Q: How can a nanobody grip a site made largely of loops, where lysines, amides and acidic groups are mixed with a few greasy side chains?

The target is a bacterial RidA family protein: MNIERFHQNKNMSKYVIHDKTVYMSGQVAMDPSGSFEEQLHQILNQIDVQFQEIGIDRSHILRAMIWIDDYQKWPALNEIWNAWIPADNKPARSCVESKLAFPQYQVEVEITAAL

The starting nanobody is: QVQLVESGGGLVQPGGSLRLSCAASGFPEDEFGLYTMGWFRQAPGQGLEAVAAIDNDGFMTYYADSVKGRFTISRDNSKNTLYLQMNSLRAEDTAVYYCAATDIDFTPDSSIYQYWGQGTLVTVSS

Structure prediction before any mutation:
Amino acid sequence: MNIERFHQNKNMSKYVIHDKTVYMSGQVAMDPSGSFEEQLHQILNQIDVQFQEIGIDRSHILRAMIWIDDYQKWPALNEIWNAWIPADNKPARSCVESKLAFPQYQVEVEITAAL
Amino acid sequence: QVQLVESGGGLVQPGGSLRLSCAASGFPEDEFGLYTMGWFRQAPGQGLEAVAAIDNDGFMTYYADSVKGRFTISRDNSKNTLYLQMNSLRAEDTAVYYCAATDIDFTPDSSIYQYWGQGTLVTVSS
């Protein structure tokens, strides 16, 4: 079984495909200067761009791991998430409060998907 | 010994175009293609502003709202060169433009860029 690695930089791949499963790196907003909502919308768009390259869609998501910097943002997370995720194809999901790698980041999302 | 050298700046009329280049050298083992690159600018009396960024293989790009649709960032990893095509230039684009590199994740955040060029002046004036 081949492991395929895509868009590798010095430290990581943007996504890895093995045995019909896609493992994406954690996504943070390309421009983290804005609100939690602005960051999350950027992240979801970034995921959609990668899905387009891979040839899958949101119904292929198996698991989402979500870090937020403040648990009080959980309702805003769910509002945006539920509008983005197909109603009939909700993935396994974890959400935890944590400091992120840099203080300007308010949310990070990691996706595992099926080909 | 990483060096980034910008070129292509100058005086241009409003509505005109310029192409900036950034020649990179001195990366360990010629690893230019592993770095995120960005263009930043600083107008007189202003802070540093992110203009555009491009990840190591060109898959993802960032543009400031003020330049979207007018500027295009690109790179040629075989020539260790970063480019900024600037079209439809306006007076507010007048600034010193800096090329920068980081091996941290893709971002327009200037604070994580490790290597910086000396800058090239772009003046947009009638």

A: It has to cover the greasy parts while giving polar groups partners to replace the water they lose. All structures and binding effects here come from a computer model, with nothing measured. Numbering runs sequentially along each chain, without an antibody scheme, and mutations are always in the binder.

Q: The first step is N56S in CDR2. The asparagine touches target N9 and hydrogen-bonds to the backbone of target Q8. What happens?

A: The variant scores level with the start and is not kept. Serine makes both contacts too, which probably explains the tie.

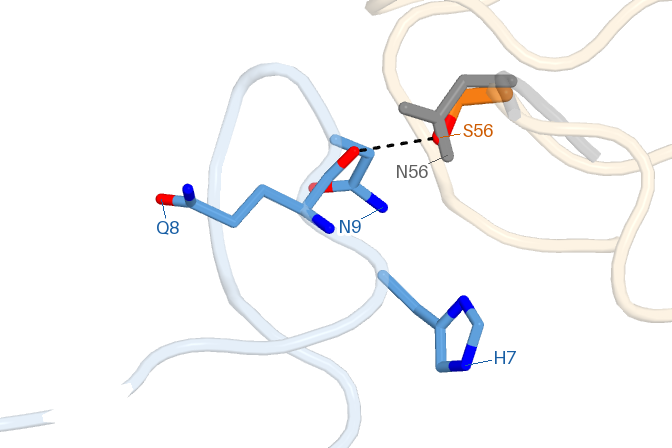
N56S beside target H7, Q8 and N9, with the old side chain gray, the new one orange and the target blue. In every panel, a dashed line is a polar contact in that particular model; the discussion ignores those that don't recur across predictions.

Q: What about D57N with Y62H? In CDR2, D57 hydrogen-bonds to target H7, and Y62 rests against target D31.

A: The pair underperforms in silico. N57 retains the hydrogen bond and H62 reaches target M30, D31 and Q42, so the contacts offer no clear explanation.

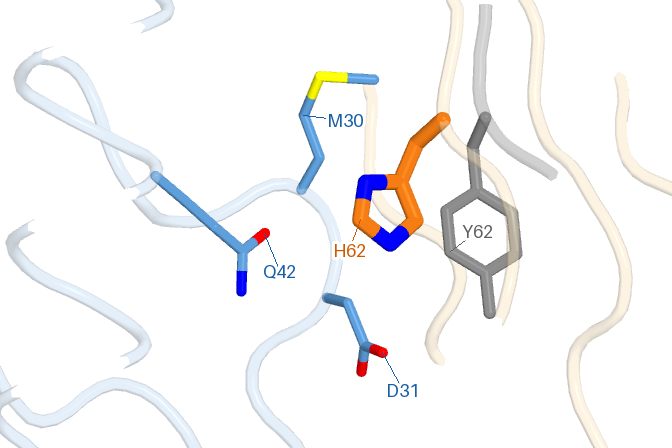
Y62H with target M30, D31 and Q42.

Q: In CDR3, I104 leans on target F102. How does I104F fare?

A: It is predicted to be harmless, but no improvement. The ring meets the same F102, apparently adding little over isoleucine.

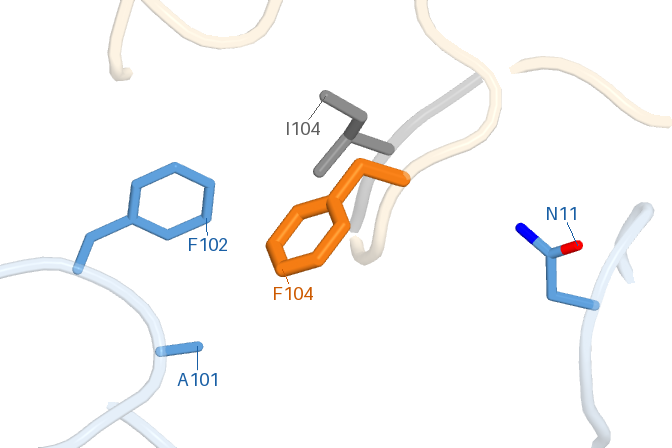
I104F near target N11, A101 and F102.

Q: And F59L? This CDR2 ring lies against target H7, K14, Q50 and E53.

A: That is expected to hurt. The variant cannot be placed reliably, but leucine may be unable to span what the flat ring covers.

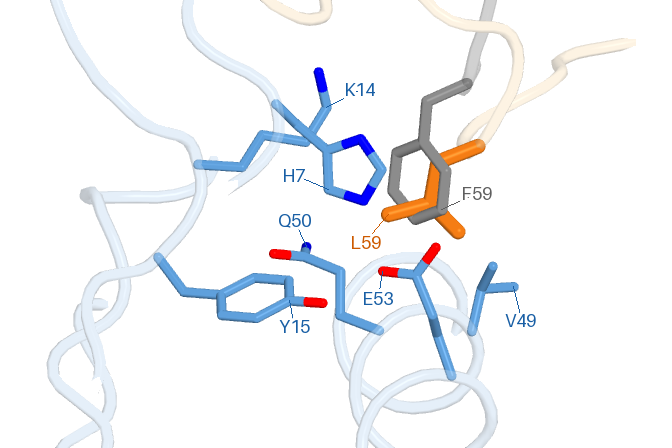
F59L among target H7, K14, Q50 and E53.

Q: What does D57S do, at the partner of target H7?

A: It scores below the start, and its binding geometry is uncertain. Serine's shorter reach or lack of charge could be responsible.

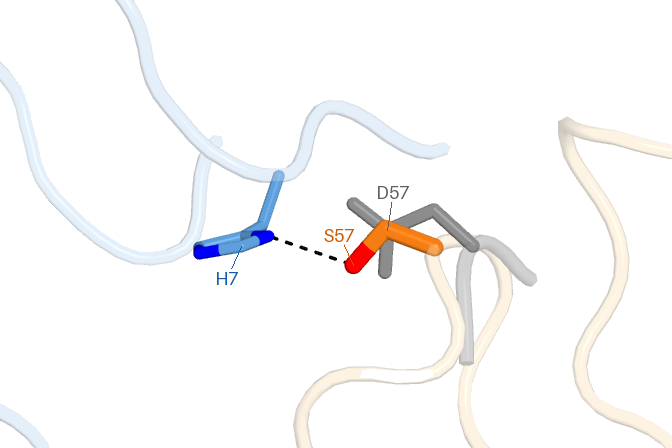
D57S beside target H7.

Q: Next come D55A and N56L together. D55, in CDR2, forms a salt bridge with target K14, while N56 meets target Q8 and N9.

A: Predicted affinity falls sharply, and no dependable structure emerges. Both new side chains lack polar groups, a plausible cause, though their effects cannot be separated.

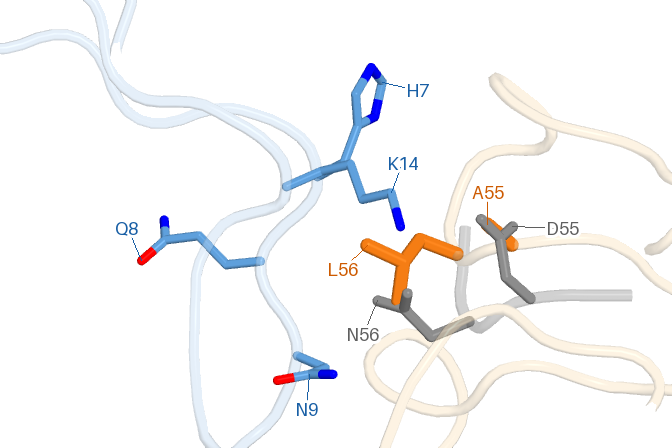
D55A and N56L with target H7, Q8, N9 and K14.

Q: E31, in CDR1, only grazes target K10. What about E31N?

A: It scores about the same. N31 has no lasting target contact, suggesting that the glancing one contributes little.

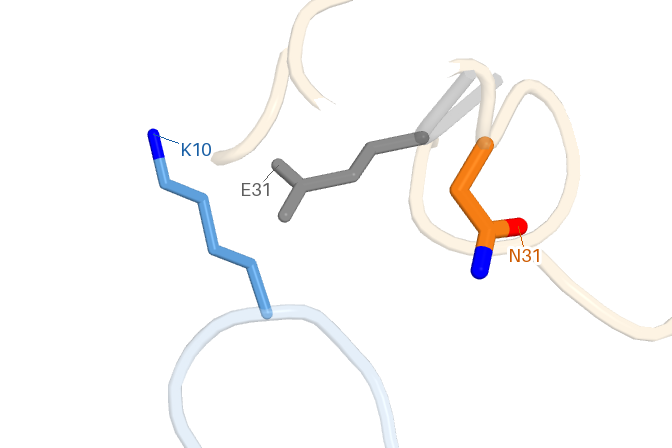
E31N near target K10.

Q: Suppose D55E and D57L are combined, changing the partners of target K14 and H7?

A: The variant scores far below the start, with no trustworthy placement. Glutamate keeps the charge but may misposition it, and leucine's side chain cannot hydrogen-bond. Either could matter.

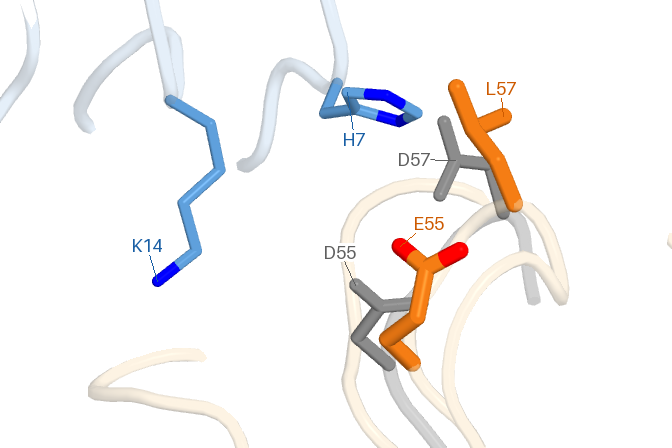
D55E and D57L with target H7 and K14.

Q: And D57N alone, opposite target H7?

A: It is predicted to be very harmful, and the pose is unresolved. Asparagine nearly matches aspartate in shape, so charge seems important. Why the loss is milder alongside Y62H is unclear.

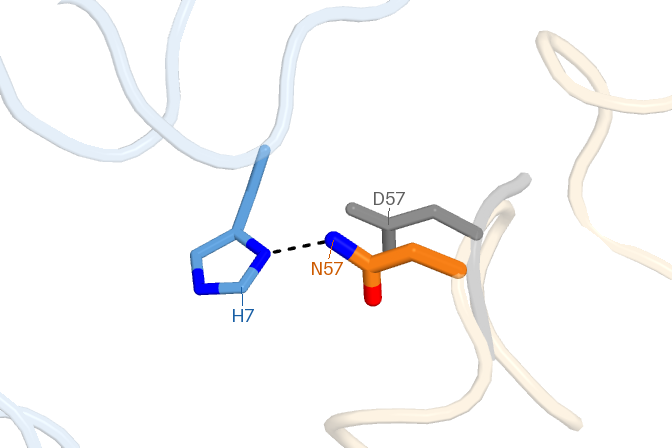
D57N beside target H7.

Q: Binder D105, in CDR3, brushes target N9 and M12. What comes of D105Y?

A: Expected affinity hardly moves. The tyrosine reaches target V28, F102 and Y105, and CDR1 gains contacts with target K10. However, binder D103 loses its salt bridge to that lysine and CDR2 loses some packing, so the changes may cancel.

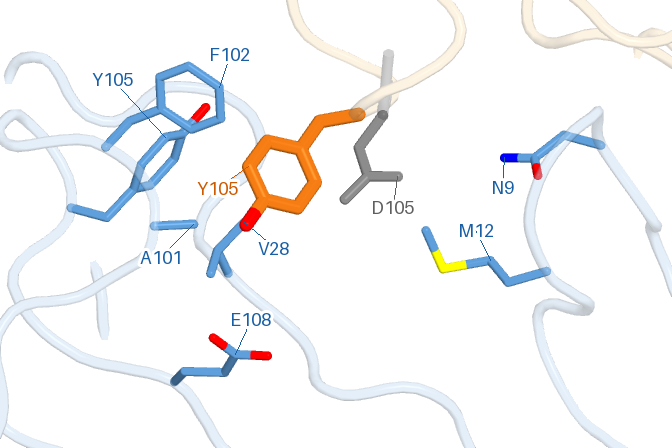
D105Y among target N9, M12, V28, F102 and Y105.

Q: G33, in CDR1, has no consistent contact with the target. Does G33S matter?

A: It is neutral in silico, probably because serine finds no partner either. The start remains the best design so far.

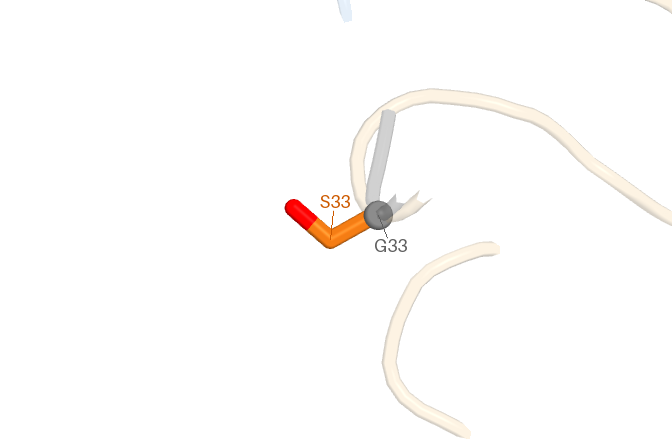
G33S, with no target residue near enough to draw.

Q: The next step pairs M60Y with I112M. M60, in CDR2, touches target K14 and Q50, and I112, in CDR3, touches target F102.

A: This outperforms the start in silico, and both mutations carry forward. Y60 lies against target K14, M30 and V49, hydrogen-bonding to target Q50 and the Q46 backbone. M112 extends across target F102, Q104 and Y105. These additions seem to outweigh the loss of binder D103's salt bridge, though this step cannot divide the credit.

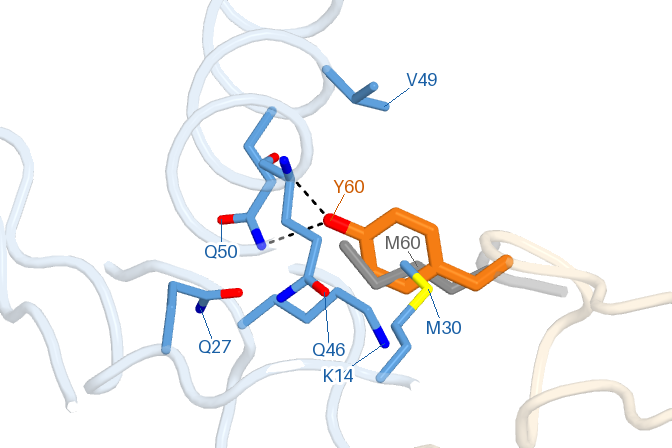
M60Y among target K14, M30, Q46, V49 and Q50.

Q: What if Y60M replaces that tyrosine, with its packing and hydrogen bonds, while M112 stays?

A: It scores below the best design so far, so Y60 is retained. Methionine touches target K14, M30, Q46 and Q50 without hydrogen-bonding, and M112 loses target Q104 and Y105. This isolates a predicted benefit from tyrosine, plausibly because it offers both a ring and a hydroxyl.

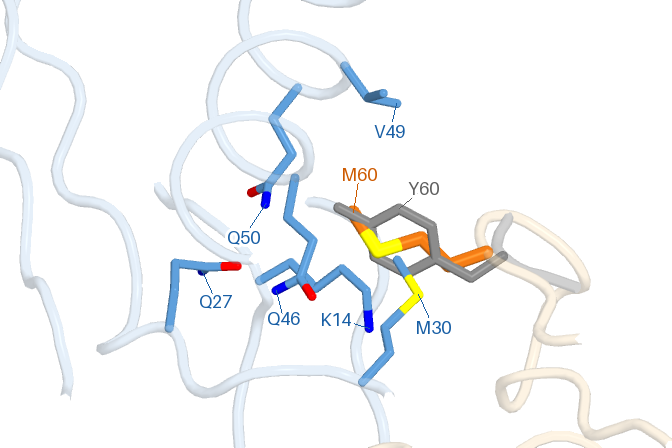
Y60M among target K14, M30, Q46, V49 and Q50.

Q: F106, in CDR3, sits against target M30. How about F106V?

A: It is expected to help greatly and joins the best design so far. Valine still touches M30, as binder Y62 now does. Binder D103 and D105 gain hydrogen bonds to target N11 and N9 respectively, while binder Y35 loses one to target K10 and I104 leaves target F102. Perhaps the smaller side chain lets the loop settle better.

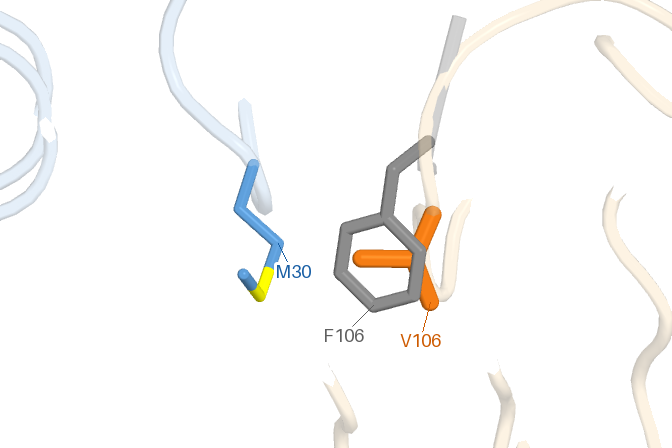
F106V beside target M30.

Q: On that background, what does D57Q do to the partner of target H7?

A: It is expected to reduce affinity and is dropped. Glutamine merely skims target Q8. Binder Y60 gains target H7 and E53, but D55 loses its salt bridge and F59 loses target K14 and V49. A longer, neutral side chain may unsettle CDR2.

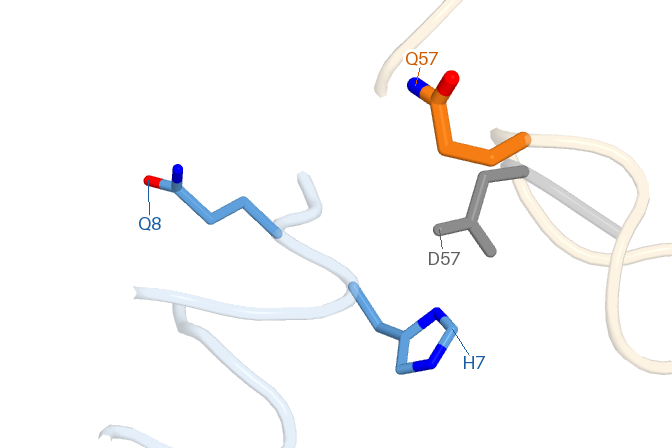
D57Q near target H7 and Q8.

Q: P108, in CDR3, contacts target M30 and D31. What about P108A?

A: It scores above the best design so far and is kept. Alanine still touches D31 and forms a backbone-to-backbone hydrogen bond with target M30. Proline lacks a backbone NH, so supplying one is a likely reason. Binder I104 also regains target F102, although D103 loses a hydrogen bond to target N11.

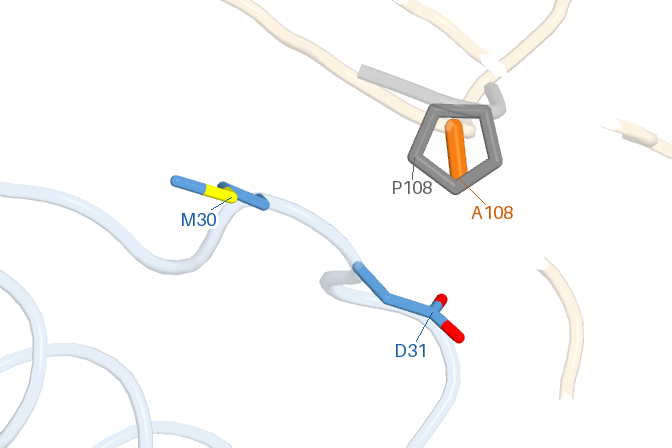
P108A with target M30 and D31.

Q: Which design is best overall?

A: The one carrying M60Y, F106V, P108A and I112M, which scores far above the start and has a confidently predicted interface.

Its sequence is: QVQLVESGGGLVQPGGSLRLSCAASGFPEDEFGLYTMGWFRQAPGQGLEAVAAIDNDGFYTYYADSVKGRFTISRDNSKNTLYLQMNSLRAEDTAVYYCAATDIDVTADSSMYQYWGQGTLVTVSS

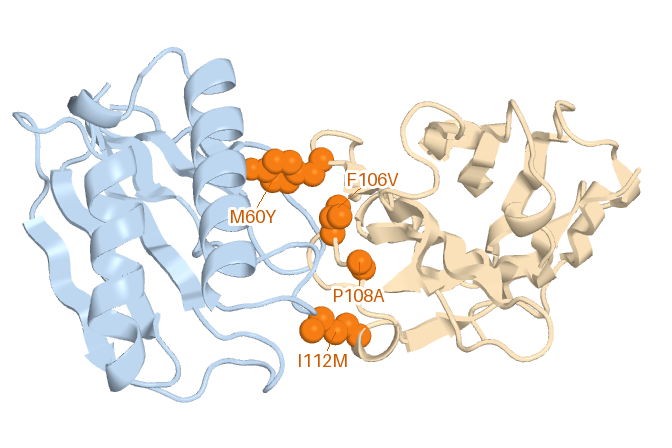
The whole complex, with the target pale blue, the binder pale orange and the mutated side chains as orange spheres.

Q: So what does this target want from a binder?

A: In CDR2, the predictions favor aspartate at 57 facing target H7, phenylalanine at 59 spread over target H7, K14 and the nearby helix, and tyrosine at 60 bonding to target Q46 and Q50. Aspartate at 55, paired with target K14, looks worth keeping, though it changes only in double mutants.

In CDR3, they favor compact valine at 106 and alanine, with its free backbone NH, at 108, both beside target M30. Hydrophobic residues at 104 and 112 cover target F102, although methionine's own benefit at 112 is unproven. Binder positions 31, 33, 56, 104 and 105 tolerate the single substitutions tried.

They argue against neutral residues at 57, leucine at 59, methionine at 60, a bulky ring at 106 and proline at 108.